Reshaping an antibody interface against a cyanovirin-N homolog

The site on this cyanovirin-N homolog from Tuber borchii poses a problem of mixed chemistry. Built mostly from loops, it sets aromatic rings and exposed backbone beside charges of both signs, so a binder has to cover nonpolar surface while leaving polar groups with partners or access to water. The binder here is an antibody Fv. All structures and binding effects described are computed, not measured.

Target sequence: MSYADSSRNAVLTNGGRTLRAECRNADGNWVTSELDLDTCIGNPNGFLGWGMQNFSHSSEDIKLEEGGRKLTCRPKTVDGGFRERQGIDLNRIQNVNGRLVFQ

Starting Fv: VH: EVQLVQSGAEVKKPGASVKVSCKASGYTITKYAHHWVRQAPGQGLEWIGGIILGFGLIFYRRKFQGRVTMTADTSTSTVYMELSSLRSEDTAVYYCARSRKGSLAFAYWGQGTLVTVSS VL: DVQVTQSPSSLSASVGDRVTITCRSSESLVVWDGYNFLSWYLHKPGKAPQLLIYEGSNRASGVPDRFSGSGSGTDFTLTISSLQPEDFATYYCQQLYFGPWTFGQGTKVEIK

Predicted structure:
Amino acid sequence: MSYADSSRNAVLTNGGRTLRAECRNADGNWVTSELDLDTCIGNPNGFLGWGMQNFSHSSEDIKLEEGGRKLTCRPKTVDGGFRERQGIDLNRIQNVNGRLVFQ
Amino acid sequence: EVQLVQSGAEVKKPGASVKVSCKASGYTITKYAHHWVRQAPGQGLEWIGGIILGFGLIFYRRKFQGRVTMTADTSTSTVYMELSSLRSEDTAVYYCARSRKGSLAFAYWGQGTLVTVSS
Amino acid sequence: DVQVTQSPSSLSASVGDRVTITCRSSESLVVWDGYNFLSWYLHKPGKAPQLLIYEGSNRASGVPDRFSGSGSGTDFTLTISSLQPEDFATYYCQQLYFGPWTFGQGTKVEIK
Repeated sequence: MSYADSSRNAVLTNGGRTLRAECRNADGNWVTSELDLDTCIGNPNGFLGWGMQNFSHSSEDIKLEEGGRKLTCRPKTVDGGFRERQGIDLNRIQNVNGRLVFQ
Repeated sequence: EVQLVQSGAEVKKPGASVKVSCKASGYTITKYAHHWVRQAPGQGLEWIGGIILGFGLIFYRRKFQGRVTMTADTSTSTVYMELSSLRSEDTAVYYCARSRKGSLAFAYWGQGTLVTVSS
Repeated sequence: DVQVTQSPSSLSASVGDRVTITCRSSESLVVWDGYNFLSWYLHKPGKAPQLLIYEGSNRASGVPDRFSGSGSGTDFTLTISSLQPEDFATYYCQQLYFGPWTFGQGTKVEIK
């Protein structure tokens, strides 16, 4: 289950580190919510992974793709290079009563 | 030749702290991730956490959060793990490990450090 | 935490046997471009662990051809095509996609 199943108008702000979307709450109203993806996504060595931090500090050209279901970028490797475009499925971000939450 | 050489065995009482060193040679420690893994008697391998100096990233397994500190000294090419508030269940062999180039896998390992916690 | 569960927990085998160990993840480990963030290690008492397989199927440097990794997503297999005397050890899988990075419980391969 993804936030995208019950949200609309997803965009990235703050250079790609922040996910912003209109999320449907339990009352059926659309509320704007933001989640700082640097709190839950990291780049350990040119790959994106969950439960880590600060992916945006070592990634370039951060984009939202597939209707907001995927985050893609050019991540740096620890030795100083870049990996070709990588992505992560945003299936760990949920809409909990109108709020974007990493679970 | 890549080598990781760890400090010697330690005997500690409950409530004390231990700091294990892992001296690296044959590479630059800021270009690789380093990890700490332990194995208690009769148990499997348990990842404790990791440090990526080049990205300024440190991450710990939650059960160790608040008791573990990972640091490094680039001038001596040494990474450290300190575990505080020791309990008998912290008795284990502690390994440092370095990531494989271009990968996340743990390709190089230190020889292990036995930490015994007994009253 | 994402769990990885090995099967069997132990086995007895003879030199020359084909050995198969499975690792099942509670969550899919396949990401962009088909990478599988699962590794296999060999561990003997008194020795450091040794990386055998990375990213599901890639043999690490210096690892003999008899070791192979296969599978994707949630189900992974380590195969030893013809068991040698030095292969009696405990084998661990580890997932490297969801922090914390978890190991399986281990599979002990013993001489029969």

Residues are numbered sequentially along each chain, not by an antibody scheme, and antibody residues are marked heavy or light. Each mutant is built on and compared with the current lead, initially the starting Fv.

For light E55L, the predicted result is a loss of binding relative to the current lead. This CDR-L2 glutamate only grazes target F47, and leucine, though nonpolar, does no more. Heavy L57 and I58 gain contacts with target Q53, but heavy G102 and S103 lose backbone hydrogen bonds to target R83 and N45, and light Y35 leaves target F47. The cost therefore seems indirect.

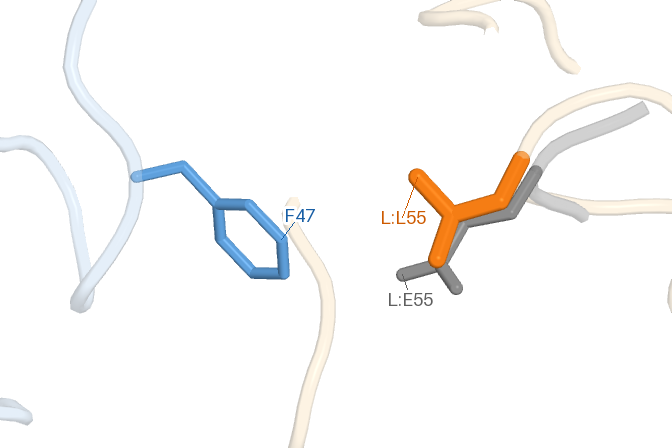
Light E55L beside target F47, with the old side chain in gray, the new one in orange and the target in blue. Each close-up shows one of several predicted models, with close polar atoms joined by dashes; some don't hold up in repeat predictions, and the text doesn't count them.

With light G99A, the antibody is predicted to grip the target better. This CDR-L3 position keeps its backbone hydrogen bond with target W50 and now also rests against target G51, while heavy L57 meets target Q53. The added methyl group plausibly fills a small space without disturbing the backbone pairing. This mutant becomes the current lead.

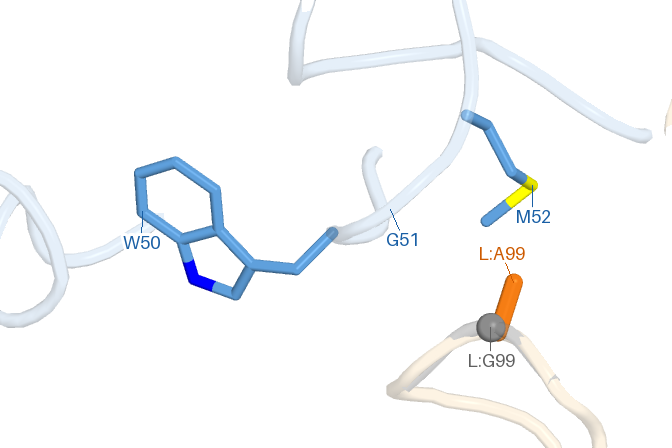
Light G99A with target W50, G51 and M52.

The modelled interface for light W32Q + light E55I is likely on a par with that of the current lead. In CDR-L1, the tryptophan lies across target K70, T72, Q86 and G87. Glutamine covers less, but keeps a hydrogen bond to the backbone of target R85 and adds others to target K70 and G87, perhaps compensating. Light I55 finds no lasting contact, and the CDR-H3 backbone bonds to target R83 and N45 disappear. Neither substitution is kept.

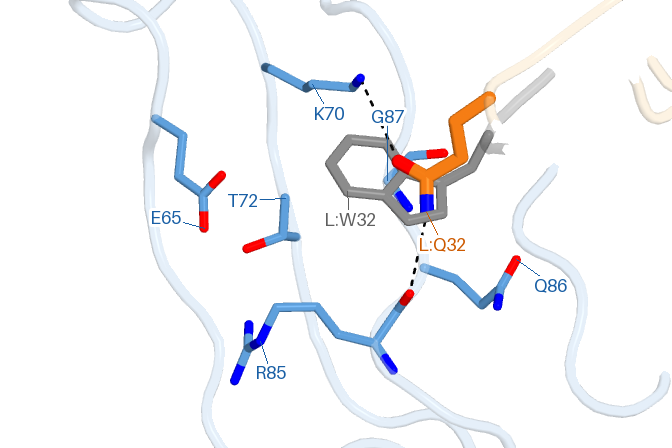
Light W32Q among target K70, T72, R85, Q86 and G87.

With light Y35R, computed binding comes out about equal to that of the current lead, which stays. Arginine lies against target F47 as the CDR-L1 tyrosine does, but brings a positive charge near target R83. New hydrogen bonds from heavy K31 to target D79 and from light D33 to target Q86 may offset that repulsion and the contacts lost elsewhere.

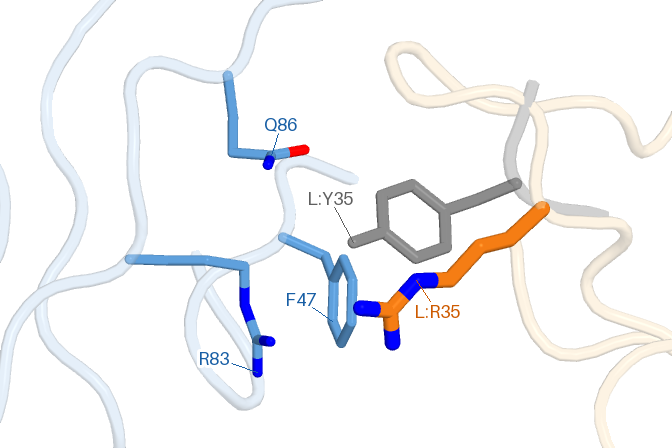
Light Y35R near target F47, R83 and Q86.

For heavy T28N + heavy R100K + light Y35H, the prediction is parity with the current lead. Heavy position 28 has no stable target contact before or after, and heavy K100 gives up arginine's faint touch on target N45. Light H35 preserves the contact with target F47, suggesting again that this contact does not require tyrosine. The substitutions are left behind.

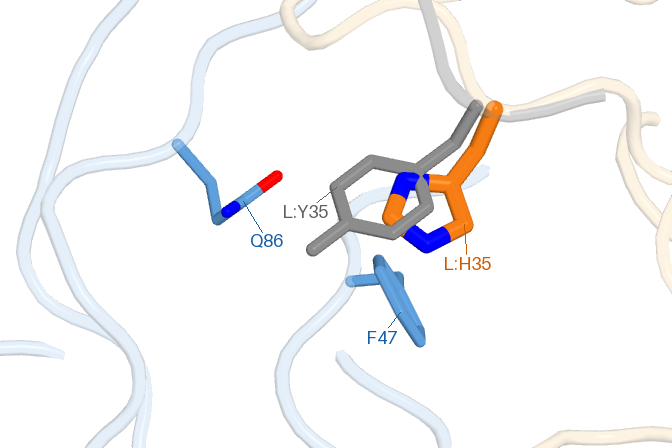
Light Y35H beside target F47 and Q86.

With light Y97A, the antibody is expected to hold the target about as well, and the lead is unchanged. The CDR-L3 tyrosine contacts target G49, W50 and I88 and pairs with the backbone of target W50, whereas alanine merely brushes this patch. Light V31 now reaches target I88, which may help, but the contacts do not fully explain why so large a deletion is tolerated.

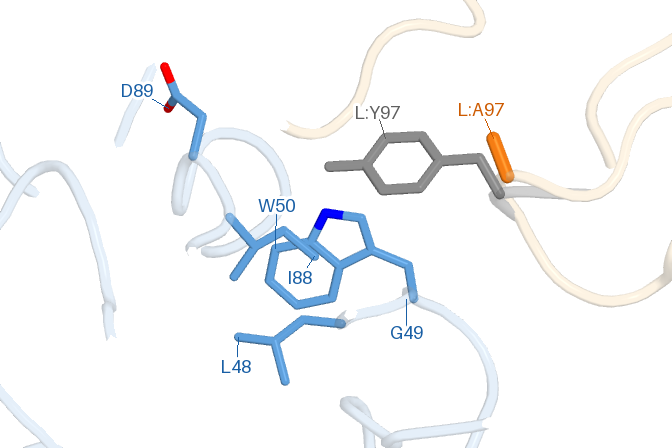
Light Y97A with target L48, G49, W50 and I88.

The predicted interface for heavy S103P + light F37L + light Y97F is far worse than that of the current lead. In CDR-H3, proline touches target F47 but loses serine's backbone hydrogen bond to target N45, which heavy G102 takes up. Light L37 still meets target F47, and light F97 adds target L48 to the tyrosine's contacts. Meanwhile heavy K31, I52 and L57 lose contact with target D79, V78 and Q53, respectively. The heavy chain appears unsettled, though this mutant alone cannot assign blame.

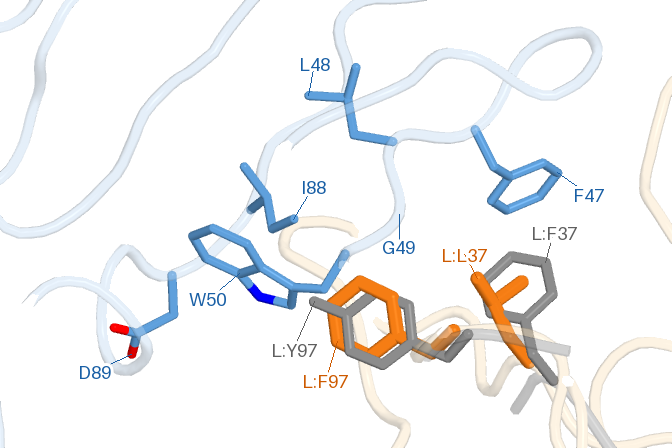
Light Y97F + light F37L with target F47, L48, G49, W50 and I88.

With light Y97Q, predicted binding comes out weaker than for the current lead. Glutamine retains the backbone bond with target W50 but none of the ring's packing, and light W101 loses target M52. Since alanine is tolerated here, lost bulk is an insufficient explanation. More likely, a polar amide is poorly suited to the nonpolar patch around target W50 and I88.

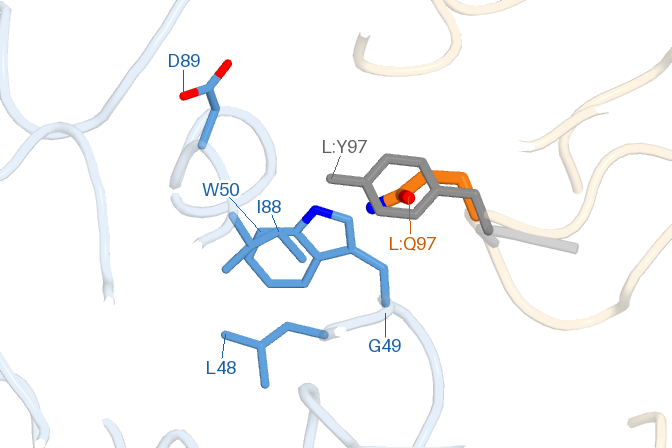
Light Y97Q with target L48, G49, W50 and I88.

For light F37L + light Y97F, the computed result is a gain in binding, and this mutant becomes the current lead. Leucine in CDR-L1 maintains contact with target F47. Phenylalanine keeps the tyrosine's packing and backbone bond and extends to target L48, so shedding the hydroxyl may suit this greasy patch, although the credit belongs to the pair.

The same pair fares far worse when heavy S103P accompanies it, which isolates proline as the damaging change in that combination. Proline lacks a backbone NH and restricts loop geometry, and either property could disturb CDR-H3.

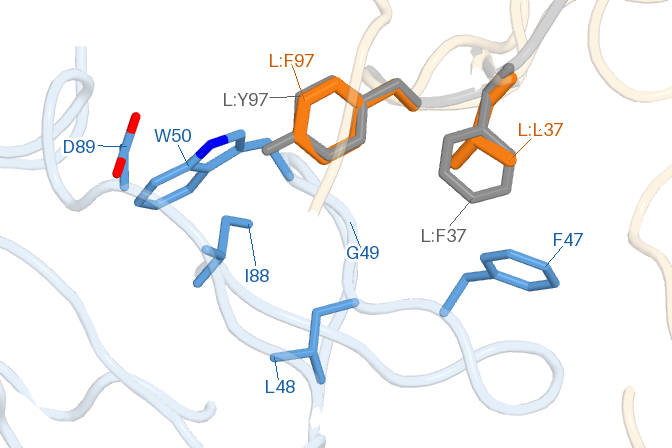
Light Y97F + light F37L against target F47, L48, G49, W50 and I88.

With heavy F55L + light V31F + light W32Q, the modelled grip on the target is worse. Heavy F55 in CDR-H2 spans target N43, S58, K76, T77 and V78, while leucine reaches only target P44, K76 and V78. Light Q32 also covers less than tryptophan. Light F31 gains packing against target F47, L48 and Q86, but light F97 loses target L48. Because light W32Q appears in an earlier neutral mutant, suspicion leans toward the other substitutions, without proof.

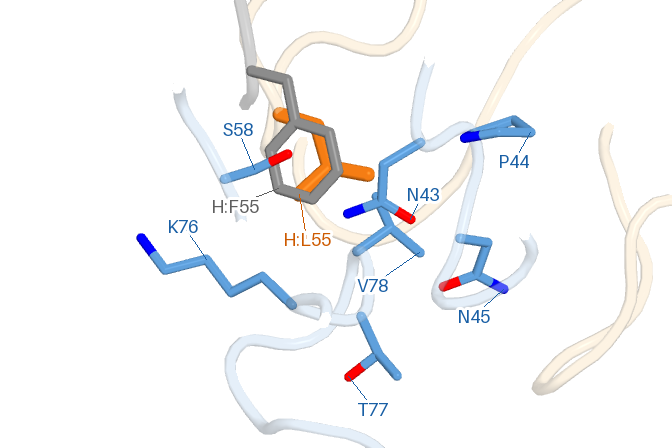
Heavy F55L among target N43, P44, S58, K76, T77 and V78.

The computed interface for light W32K + light Y35Q + light F97V is far worse than that of the current lead. Lysine retains much of the tryptophan's footprint, but glutamine only skims target F47 and R83, where tyrosine sits snugly. Valine keeps the backbone bond with target W50 while surrendering the packing on target L48, G49, W50 and I88. Heavy S103 also loses its bond to target N45. Removing these rings together probably strips away too much packing.

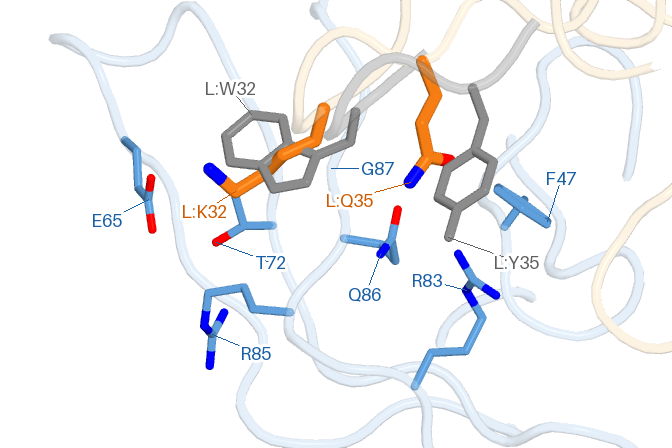
Light W32K + light Y35Q with target F47, T72, R83, Q86 and G87.

With heavy F55Y + light F97L, expected binding comes out about level with the current lead, which is retained. Tyrosine stays against target S58 and V78 and exchanges other packing for hydrogen bonds to the backbone of target K76 and T77. Leucine covers less than phenylalanine but holds target I88 and the backbone bond with target W50. Each change may be harmless, or one may offset the other.

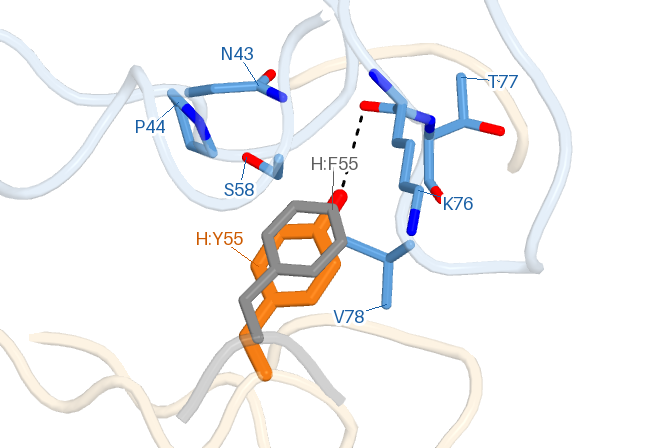
Heavy F55Y among target S58, K76, T77 and V78.

For heavy Y32M + light E55M + light A99Y, the prediction is a loss of binding relative to the current lead. Heavy position 32 remains at the fringe of target V78, light M55 settles against target F47, and light Y99 adds target M52 to alanine's contacts. However, heavy F59 loses target M52, and heavy S103 and L104 lose target N45. The light chain's local gains may come at the expense of the heavy chain's fit.

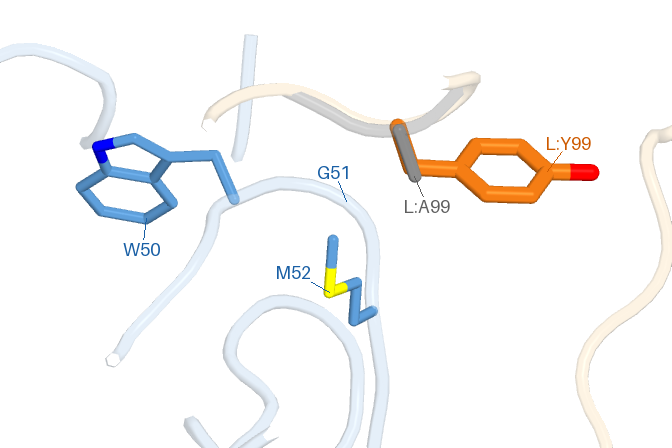
Light A99Y with target W50, G51 and M52.

With heavy T28N + heavy S99Q + heavy G102Y, the antibody is predicted to grip the target slightly better. Heavy N28 makes no lasting contact, and heavy Q99 just reaches target P44 and N45. Where the CDR-H3 glycine hardly engages the target, heavy Y102 lies against target T77 and D79, hydrogen bonds to that aspartate and restores the backbone bond to target R83. A ring with a polar tip plausibly suits this polar edge, but its contribution is not isolated. All three substitutions are kept.

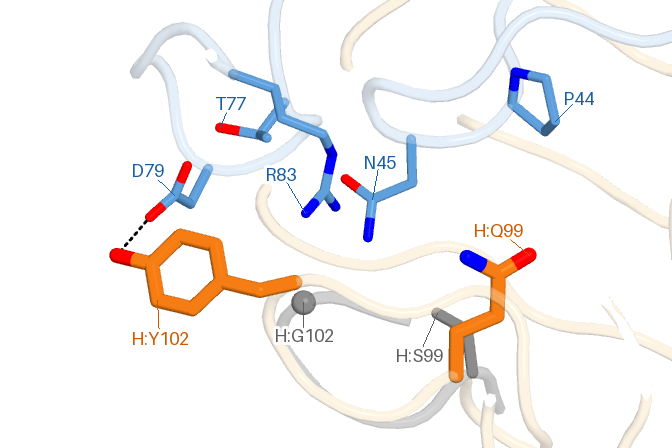
Heavy G102Y + heavy S99Q with target P44, N45, T77, D79 and R83.

This last mutant is the best design overall, with a confidently modelled interface and predicted binding far better than that of the starting Fv. It carries heavy T28N + S99Q + G102Y and light F37L + Y97F + G99A.

Final Fv: VH: EVQLVQSGAEVKKPGASVKVSCKASGYNITKYAHHWVRQAPGQGLEWIGGIILGFGLIFYRRKFQGRVTMTADTSTSTVYMELSSLRSEDTAVYYCARQRKYSLAFAYWGQGTLVTVSS VL: DVQVTQSPSSLSASVGDRVTITCRSSESLVVWDGYNLLSWYLHKPGKAPQLLIYEGSNRASGVPDRFSGSGSGTDFTLTISSLQPEDFATYYCQQLFFAPWTFGQGTKVEIK

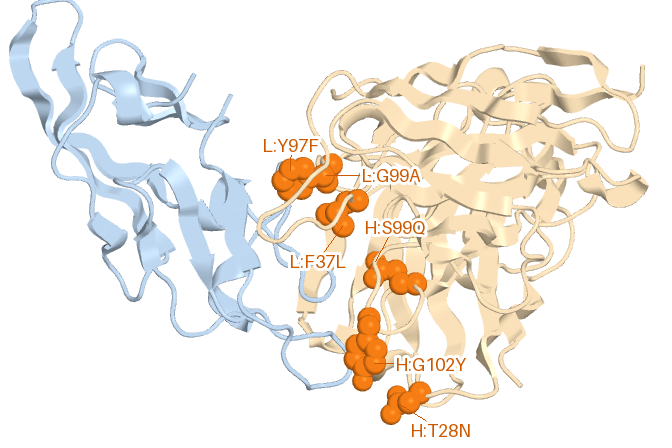
The final complex, with the target in pale blue, the antibody in pale orange and side chains that differ from the start as orange spheres.

The predictions favor a binder that covers the target stretch from P44 to M52 with nonpolar side chains while pairing with its backbone. Heavy L104 and light Y35 and L37 surround target F47, light F97 and F98 flank target W50, and light W101 covers target P44 and M52. Light positions 97 and 99 supply the backbone bonds to target W50. Alanine is favored over glycine at light 99, and phenylalanine at light 97 is favored together with leucine at light 37.

Around the polar rim, the models favor broad rings and hydrogen bond partners: phenylalanine or tyrosine at heavy 55, possibly tyrosine at heavy 102, and tryptophan at light 32, where glutamine may also serve. Light E27 provides a salt bridge to target R92. The changes to avoid, by these predictions, are proline at heavy 103, glutamine at light 97, leucine at light 55 and the joint removal of the rings at light 32, 35 and 97. Added bulk deserves caution wherever it costs the heavy chain its contacts with target N45.